Interviewer: The target is a chorismate mutase from unclassified Acidobacteriota, possibly just one domain: MSEFDGWRKRIDEIDQQLVKLLNERSKCAVEIGHLKKTVNMPAWQPEREGEILRNVVKSNHGPLDDAAIRRLFERIIDEARALERHAMEGGGSREKE

The starting antibody Fv, numbered sequentially along each chain, is: VH: QVQLKESGPGLVAPSQSLSITCTVSGFSGRSYVDNWVRQPPGKGLEWLGMIYEDGSTSYNSALKSRLSISKDNSKSQVFLKMNSLHTDDTARYYCARFIRVDFNYWGQGTTLTVSS VL: DIQMTQSPASLSASVGETVTITCRASGNINGTLAWYQQKQGKSPQLLVYYADFLADGVPSRFSGSGSGTQYSLKINSLQPEDFGSYYCQHVSSKGLTFGGGTKLEIK

Here is the predicted structure of the unmutated complex.
Amino acid sequence: MSEFDGWRKRIDEIDQQLVKLLNERSKCAVEIGHLKKTVNMPAWQPEREGEILRNVVKSNHGPLDDAAIRRLFERIIDEARALERHAMEGGGSREKE
Amino acid sequence: QVQLKESGPGLVAPSQSLSITCTVSGFSGRSYVDNWVRQPPGKGLEWLGMIYEDGSTSYNSALKSRLSISKDNSKSQVFLKMNSLHTDDTARYYCARFIRVDFNYWGQGTTLTVSS
Amino acid sequence: DIQMTQSPASLSASVGETVTITCRASGNINGTLAWYQQKQGKSPQLLVYYADFLADGVPSRFSGSGSGTQYSLKINSLQPEDFGSYYCQHVSSKGLTFGGGTKLEIK
């Protein structure tokens, strides 16, 4: 059982860093939403989303396969676009309040 | 359980106007763009236009002068209006909700016949 | 506006054969291209997106390829259920553009 505890502790530490990085990415998405409003750009940018998916798949070295990395980032992009849309409507950021 | 259902008049005379309603059920919490697409009998798919959640629109440039897309978010409805109908406008009309390029929902479509 | 030129307009093939359908964009679309299958009387169904990503649940005998302005859909070991119409589609923030379609008939 101590072997499991070691690995689970490492996963918990990694999860904290993942949450931090996702929110740093999300702050960028909020700023992009503000810019899109300023230049009257549509919220949905499918060409850019495709570029992101190709870049993350290209950077993948396993053990997750490329399809798994793509599925994870598709969800991340969905959440980022929701933040962008909210920012475009004049909504506040998703800051911890 | 997301469902899109188009409803329209079925048969319309030339020169009159078309109004089709797309009713969306079972959908929540996601950013999306709604599209109208038509298909004449035996022919290919033709995009008509799109509407964002905020009501902003984009149209097929060949048809833009005759088209209007609007929505009622409180009723989860999207509307297609087309003026000055010709017999060439006879087609099956679809609404489709796009969340992503790879994640979208289509209605079954509704047939419009433009005939005297 | 980007225009999509799809060929051939129709194609006859036997079960077990391999077929290829092509689509050419009037300008660089950077892989923002999807392939749809449509059975008679049904709504279009996605096969491939972003040129070469296979949609969930689509058999591996389907594959997409291409970049820039030239794109292809390949169907290996054609099955009876594969006949129908196929469309390429360019996707942008301002609209969708369909190719003219390919009717695939099985001999």

Designer: Every structure and effect on binding here is a computed estimate, and none has been measured.

Interviewer: What does heavy R30Y + light Y49K + light D52Q do?

Designer: It is predicted to weaken binding greatly, and no reliable pose emerges. The swaps remove heavy Arg30's salt bridge to target Asp78 and light Tyr49's hydrogen bonds to target Arg70 and Glu74. Light Asp52 has no steady contact to lose.

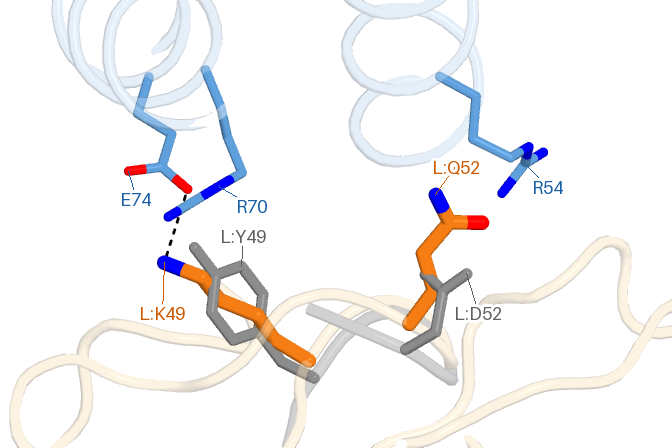
Light Y49K + D52Q near target Arg54, Arg70 and Glu74, with old side chains gray, new ones orange and target residues blue. Only one of the repeated predictions is pictured each time, with dashes for its possible hydrogen bonds; only those that persist from model to model count as bonds in the text.

Interviewer: And light Y49L + Y50N?

Designer: Predicted affinity is much lower, with the placement uncertain. In the parent sequence, light Tyr50 in CDR-L2 covers target Pro46, Gly50 and Leu53 and hydrogen-bonds to Pro46's backbone. The smaller replacements probably cannot match the tyrosines' reach.

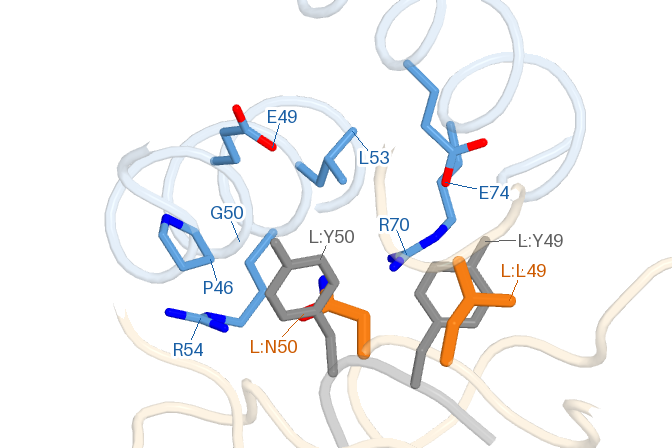
Light Y49L + Y50N near target Pro46, Leu53, Arg70 and Glu74.

Interviewer: What about heavy R30D + heavy R100N + light F53E?

Designer: This candidate is expected to be a far weaker binder and has no dependable pose. Heavy Arg100 in CDR-H3 normally pairs with target Glu74 and Asp78, and light Phe53 rests against target Leu53 and Arg70. Removing positive charge beside those acids plausibly hurts.

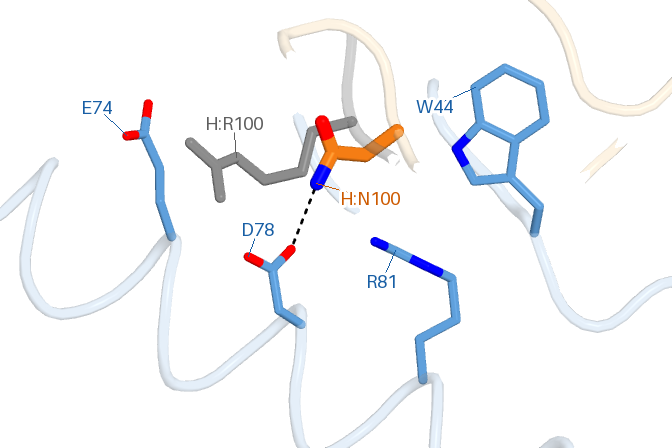
Heavy R100N near target Glu74, Asp78 and Arg81.

Interviewer: How does heavy I99Q + light Y49D + light S93I fare?

Designer: It is predicted to impair binding severely, leaving the pose unresolved. Heavy Ile99 contacts target Arg81 through a backbone hydrogen bond, and light Ser93 touches target Pro42. One suspect is light Asp49, which could repel target Glu74.

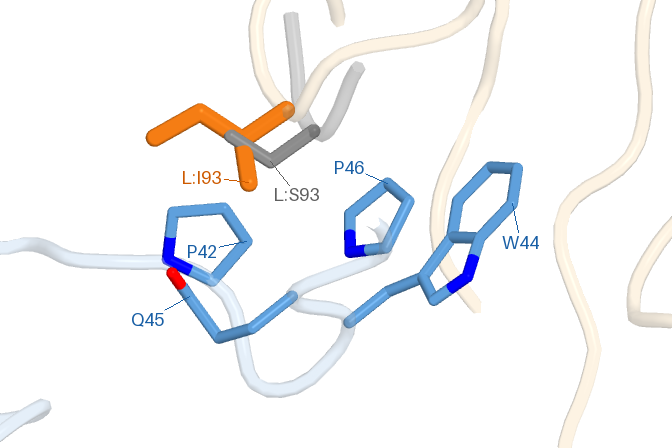
Light S93I near target Pro42, Trp44 and Pro46.

Interviewer: Next is heavy Y52M + light Y50F.

Designer: Predicted affinity is lower, without a trustworthy pose. Heavy position 52 loses the ring lying against target Pro42 and Trp44, while light position 50 loses its hydrogen-bonding hydroxyl. Either could matter.

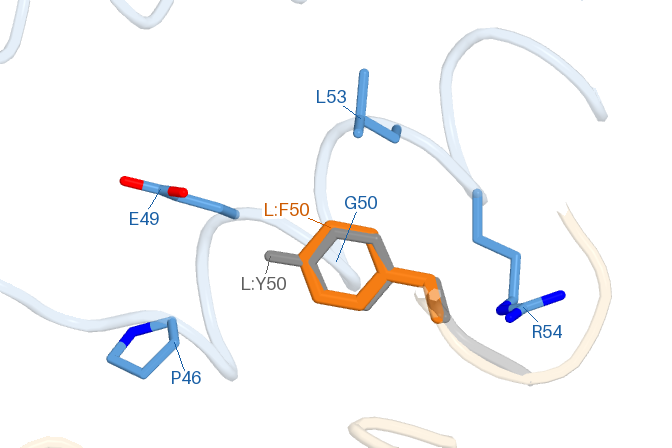
Light Y50F near target Pro46, Gly50 and Leu53.

Interviewer: And heavy I99V + light S93R?

Designer: The pair is predicted to diminish binding. Heavy Val99 keeps the backbone bond, and light Arg93 retains target Pro42 while adding a salt bridge to target Glu47. However, heavy Tyr52 loses contact with target Trp44, which may outweigh the gains.

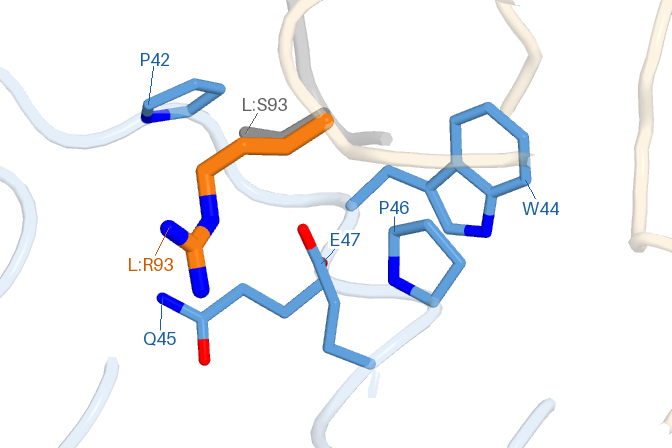
Light S93R near target Pro42, Trp44 and Glu47.

Interviewer: What happens with heavy R100E + heavy V101K + light Y49K?

Designer: It is predicted to weaken binding sharply, and its placement is unclear. Heavy Glu100 would face the target acids that arginine pairs with, and heavy Lys101 puts a charge where valine meets target Trp44. Both look chemically unfavorable.

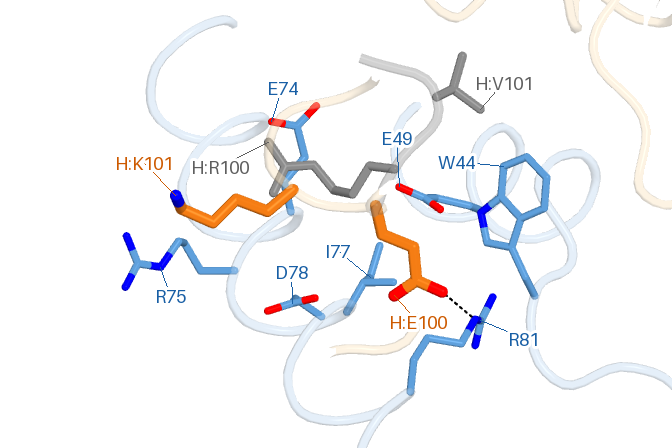
Heavy R100E + V101K near target Trp44, Glu74 and Asp78.

Interviewer: How about heavy E53Q + light F53Y?

Designer: This is expected to be a stronger binder and becomes the parent sequence. Heavy Gln53 trades a salt bridge with target Arg85 for a hydrogen bond, and heavy Ser31 gains one to the same arginine. Light Tyr53 keeps phenylalanine's contacts. Neutral partners may suit Arg85, though neither swap is isolated.

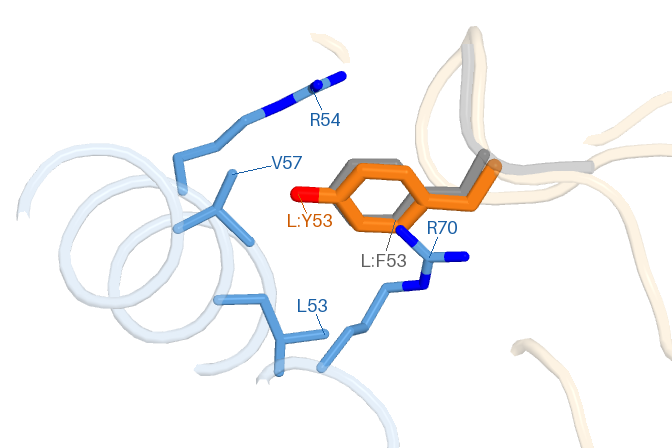
Light F53Y near target Leu53 and Arg70.

Interviewer: Then heavy D102S + light Y50V + light Y53F?

Designer: Predicted affinity is about unchanged, so the parent sequence stays. Heavy Ser102 replaces a like-charge encounter with target Glu74 by a hydrogen bond, and light Phe53 adds contact with target Arg54. Meanwhile, light Val50 gives up target Pro46 and Leu53, and heavy Val101 leaves target Trp44 for Pro46 and Glu49. Gains and losses may cancel.

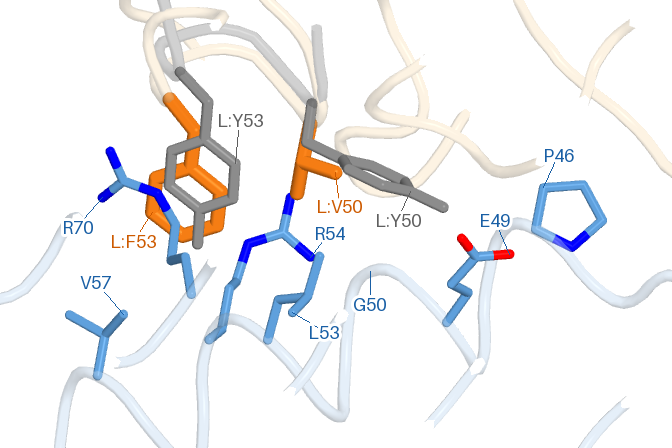
Light Y50V + Y53F near target Pro46, Leu53, Arg54 and Arg70.

Interviewer: What of light Y49R + Y53E + S93Y?

Designer: They are predicted to diminish binding greatly, with no settled pose. Charges replace the rings beside target Glu74 and Leu53, and a bulky ring replaces serine beside target Pro42. Charge complementarity with target Glu74 and Arg70 apparently isn't enough.

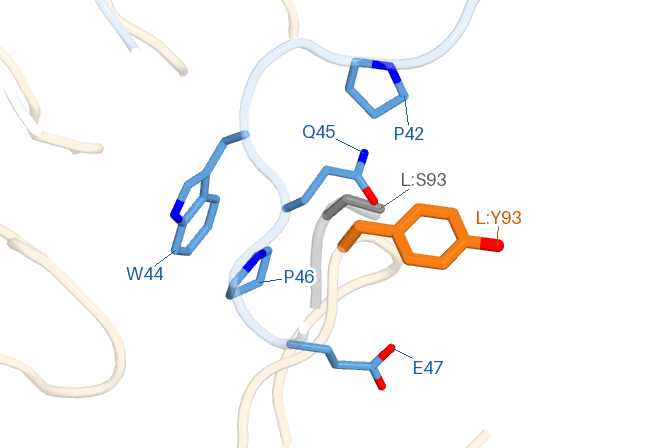
Light S93Y near target Pro42, Trp44 and Pro46.

Interviewer: And light G31H + Y53F + L54P?

Designer: These are predicted to boost binding, and all carry forward. Light His31 in CDR-L1 reaches target Arg54, where glycine made no steady contact, and light Phe53 touches it too. Light Pro54 only grazes target Arg70, while light Asn30 gains a hydrogen bond to target Glu51. Fuller coverage of this helix may explain the gain.

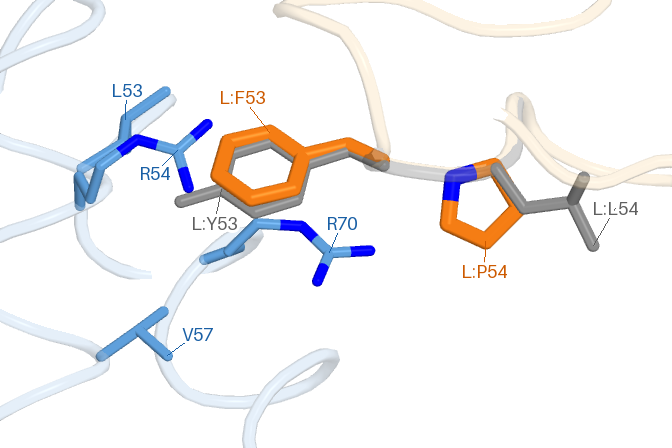
Light Y53F + L54P near target Leu53, Arg54 and Arg70.

Interviewer: What follows from heavy Y32F + light F53L + light S93L?

Designer: Predicted affinity is far lower, and the pose is uncertain. Heavy Tyr32 only brushes target Arg81, but light Phe53 spans target Leu53, Arg54 and Arg70. Losing that ring or crowding target Pro42 with light Leu93 could be responsible.

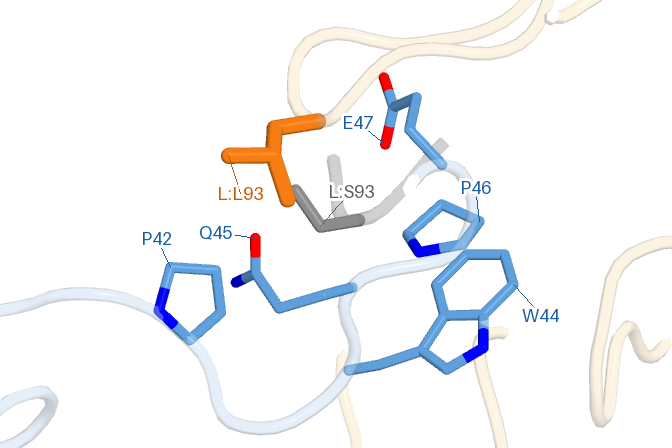
Light S93L near target Pro42, Trp44 and Pro46.

Interviewer: How does heavy I99V + D102S + F103H do?

Designer: It is predicted to improve binding, making this the parent sequence. Heavy Ser102 again hydrogen-bonds to target Glu74, probably relieving aspartate's repulsion, and light Tyr49 regains its bond to target Arg70. Heavy Val99 preserves the backbone bond to target Arg81, while heavy His103 makes no steady contact. The credit belongs to the combination.

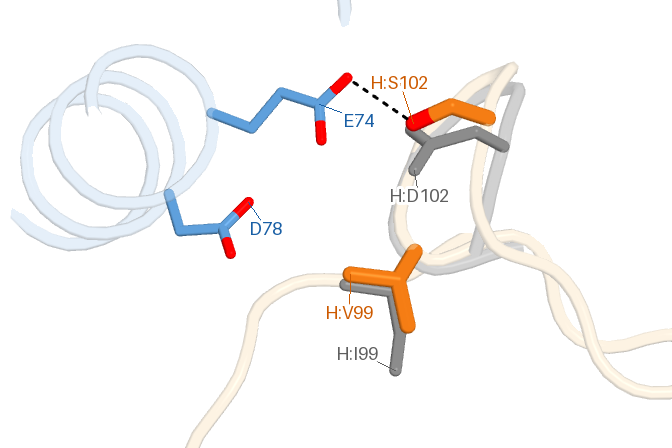
Heavy I99V + D102S near target Glu74 and Asp78.

Interviewer: And heavy Y32V + light D52E + light F53Y?

Designer: That is expected to be a much weaker binder. Light Asp52 has a salt bridge to target Arg54 in this parent sequence, which the longer glutamate loses. Light Tyr53 keeps only target Arg70, and heavy Val32 and Ser31 lose touch with target Arg81. Light Tyr53 featured in an earlier gain, so context probably matters.

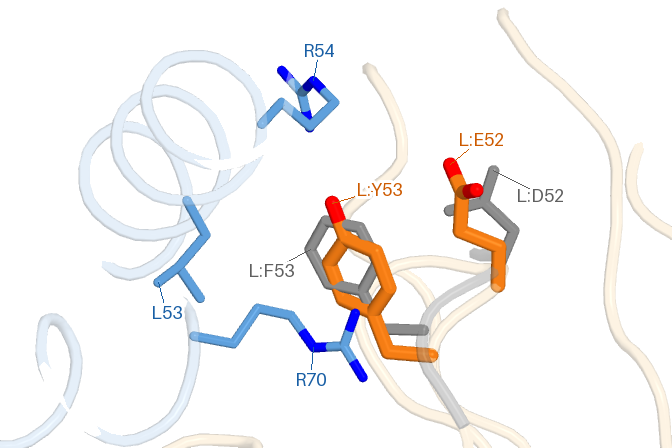
Light F53Y + D52E near target Leu53, Arg54 and Arg70.

Interviewer: What about light F53L + P54R?

Designer: They are predicted to impair binding. Light Leu53 keeps target Arg70 but loses target Leu53 and Arg54, and light Arg54 makes only glancing contact. A new salt bridge from light Asp56 to target Arg70 apparently cannot replace the ring's coverage.

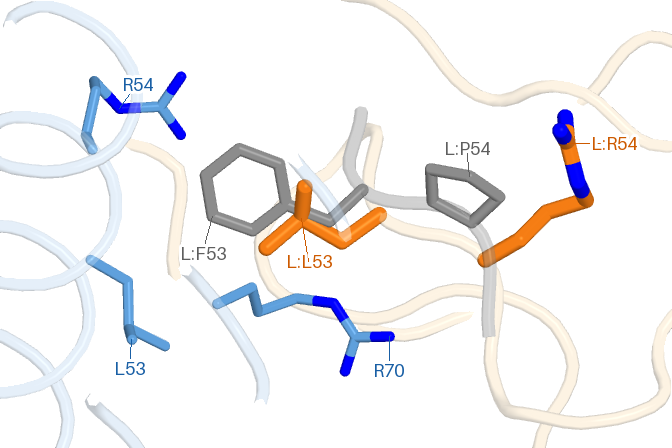
Light F53L + P54R near target Leu53, Arg54 and Arg70.

Interviewer: And light Y50M + S92F?

Designer: Predicted affinity is much lower. Light Met50 loses tyrosine's hydrogen bonds to the target Pro46 and Gly50 backbones, along with its packing against Pro46 and Leu53. Light Phe92 merely skims the target, and heavy Val99 loses its bond to target Arg81. Valine at light position 50 appeared in a neutral candidate, so the missing tyrosine may not explain everything.

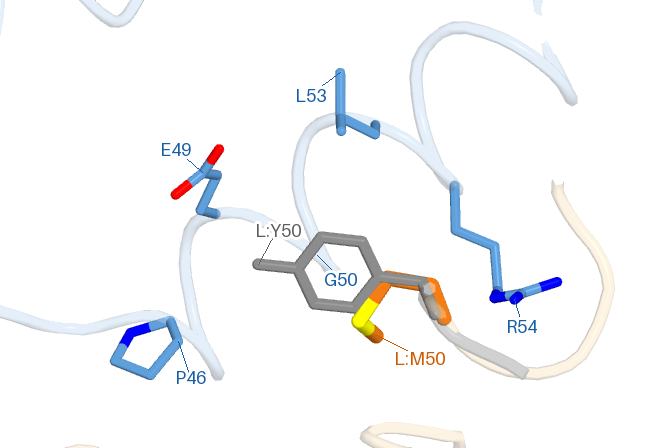
Light Y50M near target Pro46, Gly50, Leu53 and Arg54.

Interviewer: Which candidate is best overall?

Designer: The one carrying heavy E53Q + I99V + D102S + F103H and light G31H + L54P. Its predicted affinity is far higher than the start's, with moderate confidence in the interface: VH: QVQLKESGPGLVAPSQSLSITCTVSGFSGRSYVDNWVRQPPGKGLEWLGMIYQDGSTSYNSALKSRLSISKDNSKSQVFLKMNSLHTDDTARYYCARFVRVSHNYWGQGTTLTVSS VL: DIQMTQSPASLSASVGETVTITCRASGNINHTLAWYQQKQGKSPQLLVYYADFPADGVPSRFSGSGSGTQYSLKINSLQPEDFGSYYCQHVSSKGLTFGGGTKLEIK

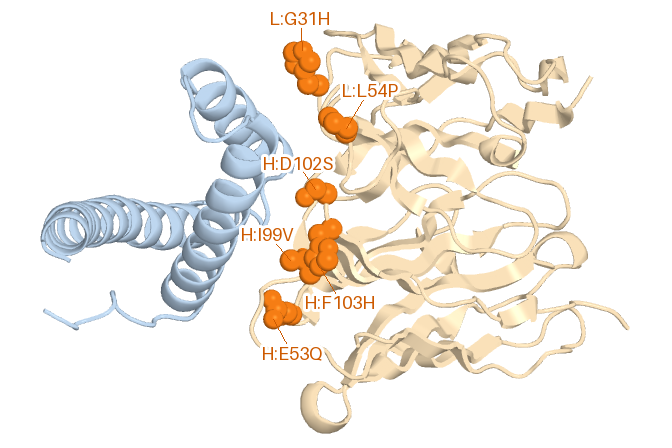
The final complex, with the target pale blue, the binder pale orange and side chains that differ from the start as orange spheres.

Interviewer: What does this target want from a binder?

Designer: The predictions favor nonpolar cover for the target's Pro42 to Pro46 stretch, from heavy Val33, Tyr52, Phe98 and Val101 and light Val91, with a small serine at light position 93. Along the helices, they favor light Tyr49 and Tyr50 for hydrogen bonding, and an aromatic ring, preferably phenylalanine, at light position 53. Light His31 and Asp52 meet target Arg54.

Target Glu74 and Asp78 suit positive heavy Arg100, with neutral heavy Ser102 nearby, while target Arg85 accepts neutral hydrogen bonds from heavy Ser31 and Gln53. Avoid acids facing Glu74 or Asp78, bulk at light position 93, and replacing light Tyr49. Every candidate combines swaps, so these preferences remain inferences.